Student: The target is UPF0235 protein ENQ64_17640 from a Betaproteobacteria bacterium, possibly just one domain of it: MTGEKTDSRTRAAADLPAWVSAVAAGTELALHIQPGARRSAVLGVHAGRLKVAIQSPPVEGRANGALVEFLAAALKVPRRQIALVAGERSRDKRVELRGVDPDTVARVLAPPDGTE

The starting design is a 67-residue minibinder: PTIDIPDPYDEDIEDFYRRARRRVRRARRRYGPDVGYIRVRYFDEDGEFINEWNAYIDENGEVVFEQ

Backbone model:
Amino acid sequence: MTGEKTDSRTRAAADLPAWVSAVAAGTELALHIQPGARRSAVLGVHAGRLKVAIQSPPVEGRANGALVEFLAAALKVPRRQIALVAGERSRDKRVELRGVDPDTVARVLAPPDGTE
Amino acid sequence: PTIDIPDPYDEDIEDFYRRARRRVRRARRRYGPDVGYIRVRYFDEDGEFINEWNAYIDENGEVVFEQ
């Protein structure tokens, strides 16, 4: 039996930040949402979740759509590859990114390190 | 007039929206009908500024936020 084709994926998964998980369909994100922001942006990591500011008025039903739009634009994927799988009404959300490589997600969405 | 609204890390998002609307309604009642907009600023759990909105109550009694 040949070794599983998972040896690279397994090492990459072990090196992923806590807010990124490799799943069979692609990538799963653990997020914490700050609604009502002036612009959508990654703010940092808190309690193992990626904290994301979301540009939306502070009214019901706006933050989830704005989050999907932000992720689609940042990762350059169609919205249909992005599914909210937990936390519809919660600041703490889990999002599945179908067909997106976890290492790419970790790199693209990495919080800013101190810029000059 | 300006009101400052904390956005704590743990508050349910819909409870946050409801609290923001309630704070605007209370400010409107306090300052009376001659006030056009209530300026609403909110801050994160570390006390850092998130955003500012101009809020008012429309003809239907709904709180509206504008920039």
């Amino acid at each position: 039996m040949t070794g599983e084709k998972t040896d690279s994926r397994t090492r990459a998964a072990a090196d992923l930040p806590a807010w990124v998980s490799a799943v069979a369909a692609g990538t799963e994100l653990a997020l914490h949402i700050q609604p009502g922001a002036r612009r959508s942006a990654v703010l940092g990591v808190h309690a193992g979740r990626l904290k994301v500011a979301i540009q939306s008025p502070p009214v019901e039903g706006r933050a989830n759509g704005a989050l999907v739009e932000f992720l689609a634009a940042a990762l350059k994927v169609p919205r249909r590859q992005i599914a909210l799988v937990a936390g519809e009404r919660s600041r703490d959300k889990r999002v599945e990114l179908r067909g997106v490589d976890p290492d790419t997600v970790a790199r693209v969405l990495a919080p800013p390190d101190g810029t000059e | 007039p300006t009101i400052d609204i904390p956005d704590p890390y743990d508050e349910d998002i819909e409870d946050f929206y409801r609290r923001a609307r309630r704070r605007v309604r209370r400010a409107r009642r306090r300052y009376g009908p001659d006030v056009g907009y209530i300026r609403v600023r909110y801050f994160d759990e570390d006390g850092e500024f998130i955003n500012e909105w101009n809020a008012y109550i429309d003809e239907n009694g709904e709180v509206v936020f504008e920039q």

What is the site like?

Tutor: It is largely loops and strands. The target offers a stretch from His32 to Arg38, which includes Pro35 and Gly36, a loop bearing Pro57, Pro58 and Glu60, and a basic loop with Arg89 and Arg91. His46 and Lys51 add polar groups. All structures and outcomes here are computed predictions, untested by experiment.

Student: With the starting design as the reference, what does Asn51→Asp do?

Tutor: Predicted binding is weaker. The mutation puts a negative charge on the binder's third strand, but neither version has a reliable placement on the target, so contacts cannot explain the loss.

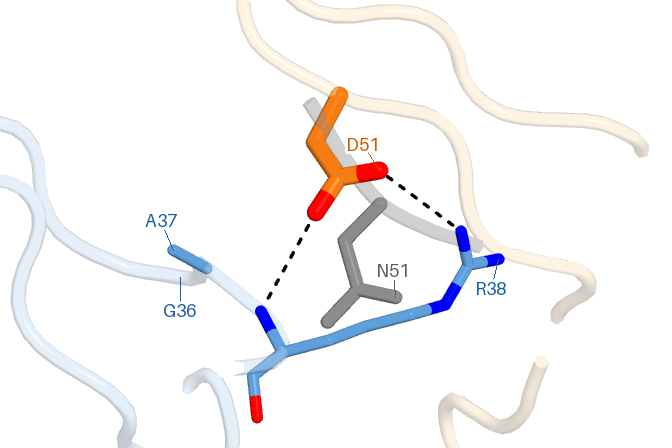
Asn51→Asp near target Gly36, Ala37 and Arg38, with the old side chain gray, the new one orange and target residues blue. Throughout, dashed lines are the polar contacts of just the one model drawn; the text follows the consensus of the predictions, so the two can differ.

Student: What about Asp7→Pro, in an early loop of the binder?

Tutor: Predicted affinity is about the same. Proline removes a charge and restricts the backbone, yet the binding mode stays uncertain. The reference stands.

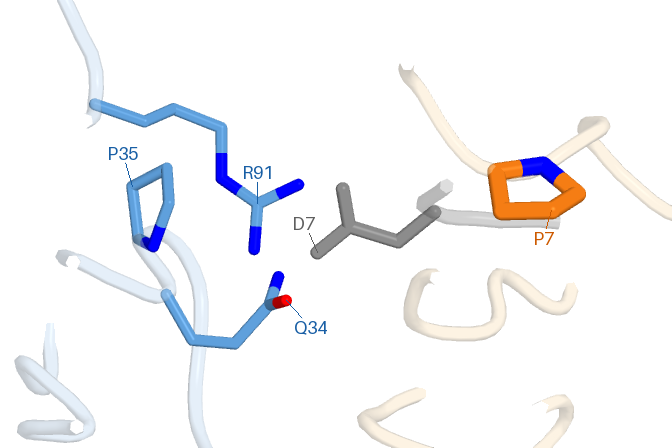
Asp7→Pro with target Gln34, Pro35 and Arg91.

Student: And Asp7→Phe?

Tutor: The modelled interface deteriorates, again without a trustworthy pose. Since proline also removes the charge and is tolerated, the cost may come from the bulky ring.

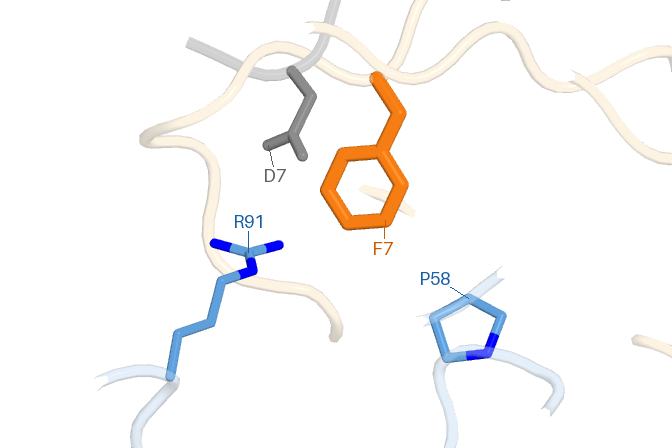
Asp7→Phe with target Pro58 and Arg91, the old binder laid onto the new pose.

Student: What happens next door with Pro8→Arg?

Tutor: Predicted affinity rises sharply, and this mutant becomes the reference. The binder now has a defined pose, in which the backbone of Arg8 hydrogen-bonds to target Arg91. Proline limits backbone shape and lacks an amide hydrogen, so removing it may matter more than adding arginine.

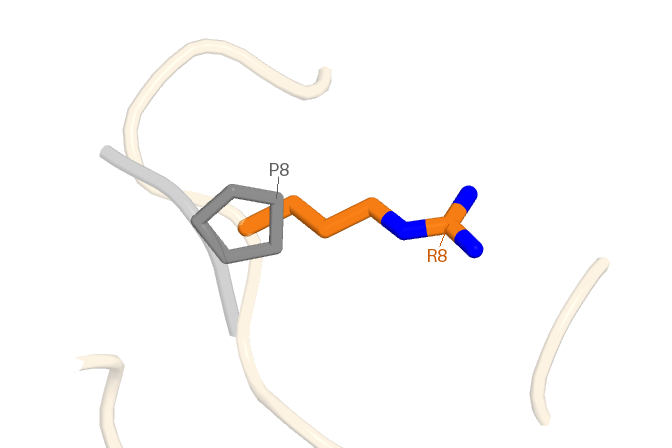
Pro8→Arg, with no target residue close enough to be drawn.

Student: How does Tyr9→Glu/Arg21→His fare?

Tutor: The modelled interface improves, and both mutations carry forward. In the binder's loop, Tyr9 lies against target His32 and His46 and hydrogen-bonds to both. Glu9 bonds to His32 and forms a salt bridge with target Lys51, a natural partner for an acid. On the binder's first helix, Arg21 only grazes target Pro58 and Glu60, whereas His21 hydrogen-bonds to the Pro58 backbone. Either mutation, or both, could be responsible.

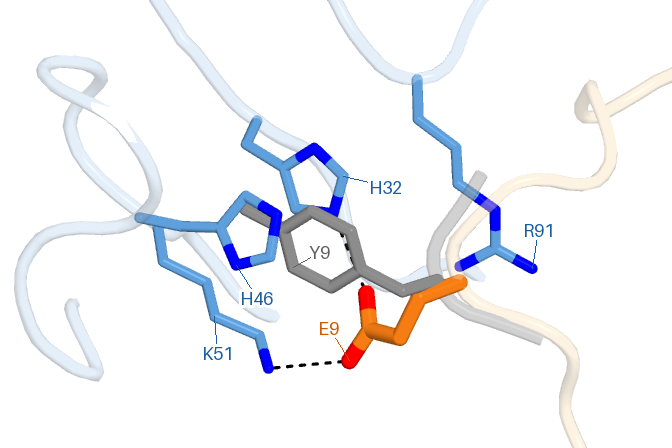
Tyr9→Glu with target His32, His46, Lys51 and Arg91.

Student: What if Glu9→Gln follows?

Tutor: Predicted binding hardly changes, and Glu9 stays. Glutamine keeps the hydrogen bond to target His32 and replaces the Lys51 salt bridge with a neutral hydrogen bond. Reaching these partners with a polar group seems to count for more than the charge.

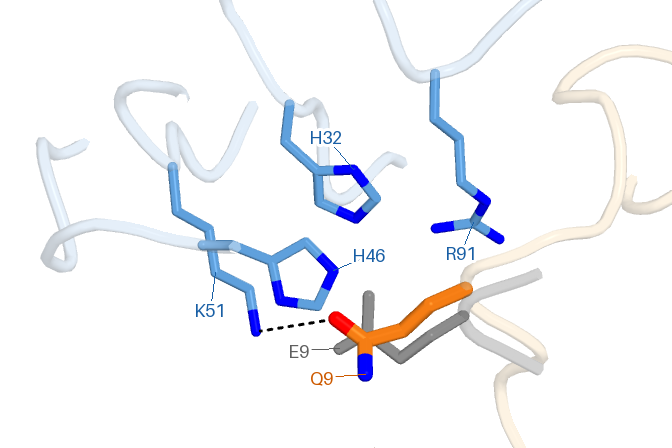
Glu9→Gln with target His32, His46, Lys51 and Arg91.

Student: What comes of Glu11→Asp/Phe65→Tyr?

Tutor: Predicted binding is much weaker. Locally, little differs: binder loop residue 11 keeps its backbone bond to target Arg91, and residue 65, on the fourth strand, still rests against target Pro58. Elsewhere, binder Ile13 leaves target Ile33, binder Phe16 leaves Pro58, and binder Tyr42 touches Pro58 while losing its hydrogen bond to the target's Pro35 backbone. That rearrangement may be the cost, but neither mutation can be singled out.

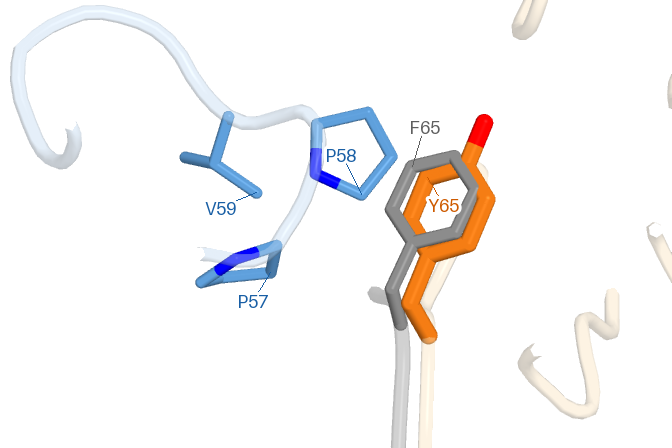
Phe65→Tyr with target Pro57, Pro58 and Val59.

Student: What does Tyr42→Phe do on the second strand?

Tutor: Predicted affinity falls steeply. Tyr42 sits against target Gly36 and hydrogen-bonds to the Pro35 backbone. Phenylalanine touches Gly36 and Pro58 but has no hydroxyl for that bond. Binder Arg8 also loses target Arg91, and Glu9 loses His32 and Lys51, despite new contacts forming with target Arg89 and Gly61. The hydroxyl probably helps hold the whole binder in position.

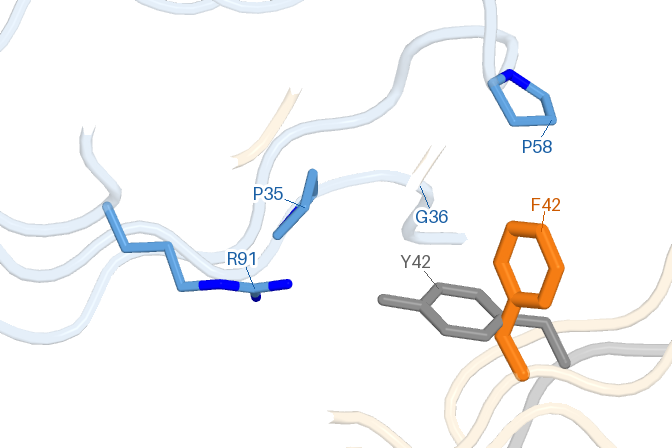
Tyr42→Phe with target Pro35, Gly36, Pro58 and Arg91.

Student: And Asp12→Tyr/Glu52→Pro?

Tutor: The modelled interface deteriorates badly, and the binder no longer has a dependable pose. In the reference, loop residue Asp12 just brushes target Arg89 and Ser90, while Glu52, on the third strand, forms a salt bridge with target Arg38. Proline cannot make that bridge and may distort the strand, but tyrosine's bulk could also contribute.

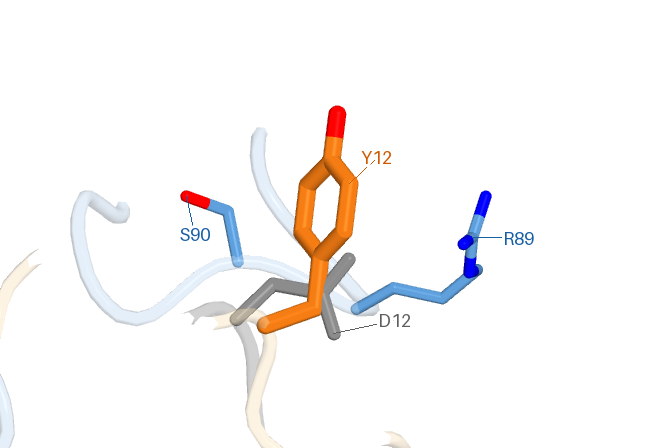
Asp12→Tyr with target Arg89 and Ser90.

Student: What about Ile50→Met, also on the third strand?

Tutor: Predicted binding weakens. Both side chains lie against target Gln34 and Ala37. Met50 adds a backbone-to-backbone hydrogen bond with target Arg38, and binder Asp7 gains a bond to Gln34, but binder Phe16 comes away from target Pro35. That lost packing, or isoleucine's greater preference for strands, may outweigh the added bonds.

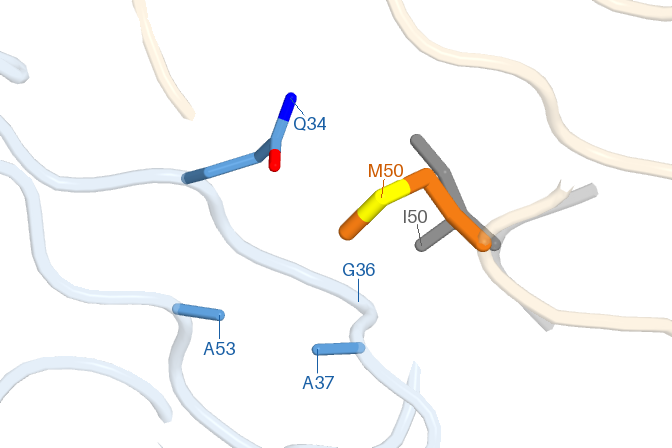
Ile50→Met with target Gln34, Gly36, Ala37 and Ala53.

Student: What is the effect of Phe49→Asp, in the loop just before it?

Tutor: Predicted affinity rises, giving a new reference. Phe49 leans on target Arg38, whereas Asp49 makes no lasting target contact. Meanwhile, binder Tyr42 gains packing against target Pro35. Perhaps removing the ring lets the binder settle better, or an acid suits the basic surroundings, though no salt bridge from Asp49 appears.

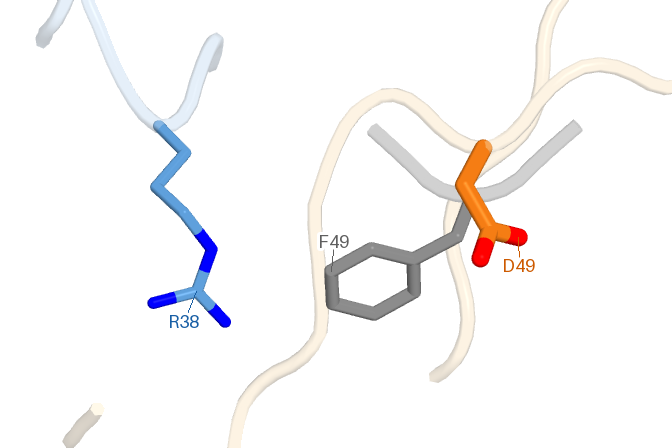
Phe49→Asp with target Arg38.

Student: And Tyr37→Gly?

Tutor: The modelled interface is essentially unchanged, so Tyr37 remains. Neither residue at this binder loop position engages the target steadily, which probably explains why so large a ring is dispensable.

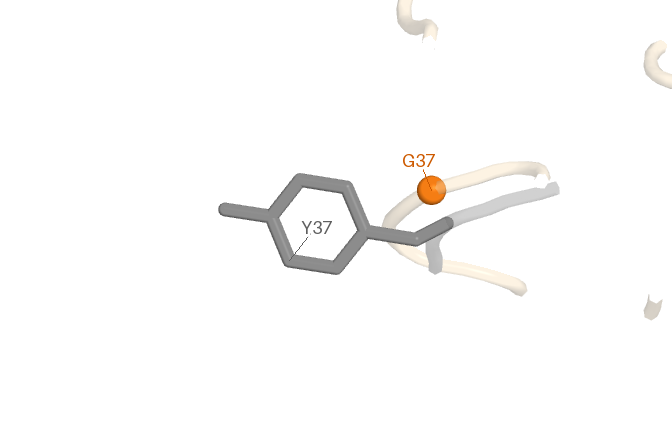
Tyr37→Gly, with no target residue near enough to be drawn.

Student: How about Phe16→Lys on the first helix?

Tutor: There is a large fall in predicted affinity. Phe16 nestles against target Pro35 and Pro58, whose nonpolar rings suit an aromatic partner. Lysine gives that up and brings a positive charge near target Arg91, which likely repels it. Binder Tyr42 also loses its hold on Pro35, and binder Tyr17 leaves target Glu60. A new salt bridge from binder Arg18 to Glu60 does not compensate.

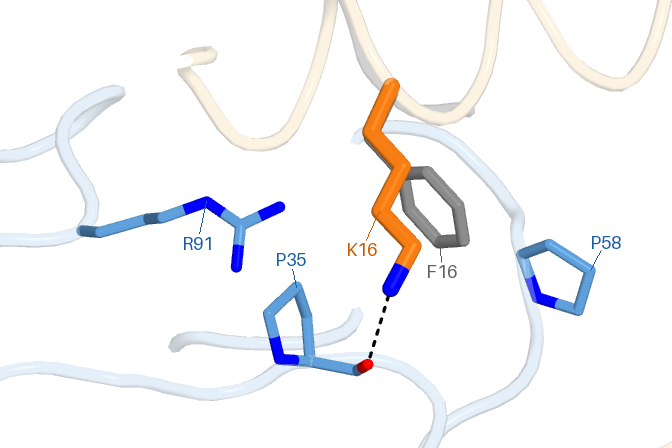
Phe16→Lys with target Pro35, Pro58 and Arg91.

Student: What does Tyr42→Trp give?

Tutor: Weaker predicted binding. Tryptophan touches target Pro58 but loses tyrosine's backbone bond to Pro35 and its packing against Pro35 and Gly36. Binder Trp53 shifts too, leaving target Gly36 and gaining Pro57. Both replacement rings at position 42 lose the same hydrogen bond, suggesting that the placement of tyrosine's hydroxyl matters.

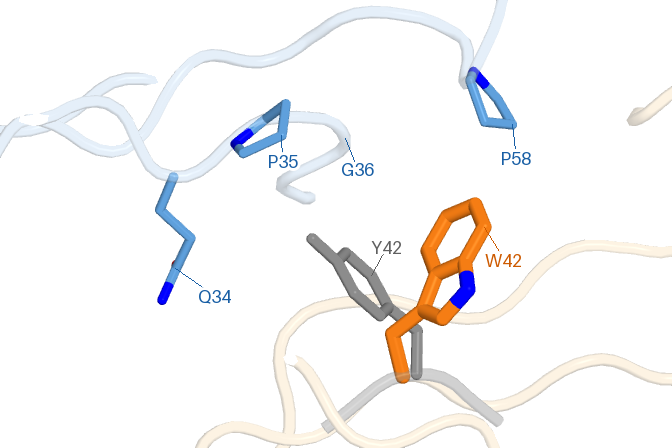
Tyr42→Trp with target Gln34, Pro35, Gly36 and Pro58.

Student: And Ala20→Ile, on the first helix?

Tutor: Predicted binding is stronger, and Ile20 joins the reference. Alanine makes no sustained contact, while isoleucine reaches target Pro58, plausibly filling a gap with nonpolar surface. Binder Glu9 also gains a hydrogen bond to target His46.

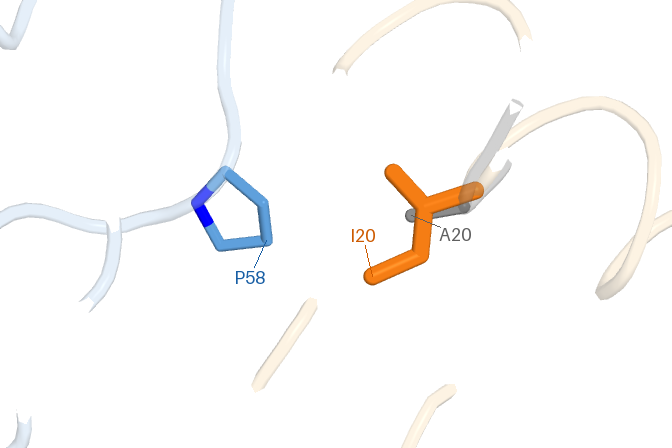
Ala20→Ile with target Pro58.

Student: What happens with Trp53→Val on the third strand?

Tutor: The modelled interface deteriorates greatly. Trp53 spans target Gly36 and Pro58, and valine keeps steady contact with neither. Binder Tyr17 and Tyr42 form new bonds to the Gly36 backbone, but Ile20 loses target Pro58, Tyr17 loses Glu60 and Glu9 loses His46. The broad ring seems to support the fit of the surrounding residues as well as its own.

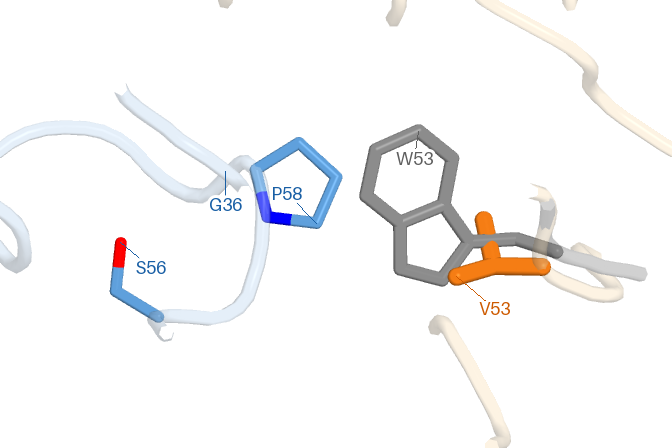
Trp53→Val with target Gly36, Ser56 and Pro58.

Student: What about Arg8→Asn/Glu14→Val?

Tutor: Predicted affinity holds roughly level, so the reference is kept. Asn8 preserves the backbone bond to target Arg91, consistent with arginine's side chain being unnecessary. On the first helix, Val14 lies against target Glu60 and Arg89 as Glu14 does, without the like charge beside Glu60. Binder Tyr17 also gains contact with target Pro35. There is no net benefit, although opposing effects of the two mutations could cancel.

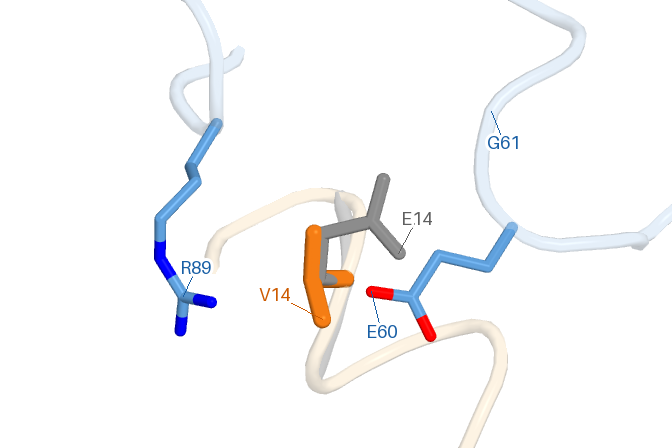
Glu14→Val with target Glu60, Gly61 and Arg89.

Student: Which design is best overall?

Tutor: The one carrying Pro8→Arg/Tyr9→Glu/Ala20→Ile/Arg21→His/Phe49→Asp. Its predicted binding is far stronger than the starting design's, and its interface is modelled with confidence.

Its sequence is: PTIDIPDREDEDIEDFYRRIHRRVRRARRRYGPDVGYIRVRYFDEDGEDINEWNAYIDENGEVVFEQ

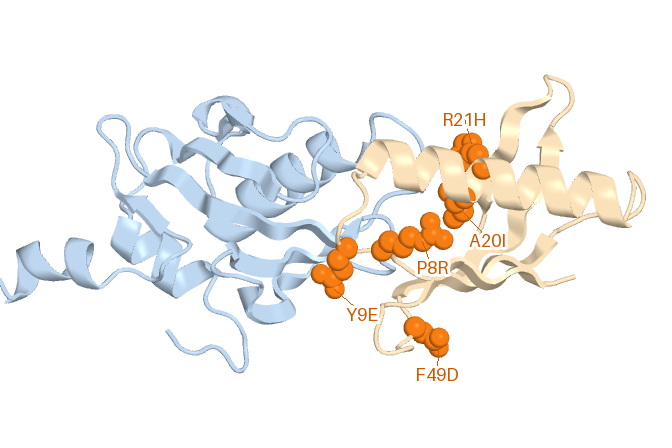
The whole final complex, with the target pale blue, the binder pale orange and side chains that differ from the start as orange spheres.

Student: So what does this target want from a binder?

Tutor: The predictions favor a nonpolar and aromatic cluster around target Pro35, Gly36 and Pro58. That means phenylalanine at binder position 16, isoleucine at 20, tryptophan at 53, and tyrosine at 42 for its bond to the Pro35 backbone. Binder Ile13, Tyr17 and Phe65 extend the packing, and Ile50 fits against target Gln34 and Ala37, although only Ile50 among these is varied alone.

Around that cluster, they favor polar contacts: a non-proline residue at binder position 8 whose backbone meets target Arg91, and glutamate or glutamine at 9 for target His32 and Lys51. In the final model, binder His21 bonds to the Pro58 backbone, Asn51 to the Gly36 and Ala37 backbone, and Asp7, Asp12 and Asp15 pair with the target's Arg89 and Arg91 loop. Position 49 does better with aspartate than phenylalanine.

The predictions argue against lysine at 16, valine at 53, methionine at 50, or other rings at 42. The paired mutations at 11 and 65, and at 12 and 52, are also best avoided. Above all, new hydrogen bonds or salt bridges do not appear to pay for disturbing the cluster around the two target prolines.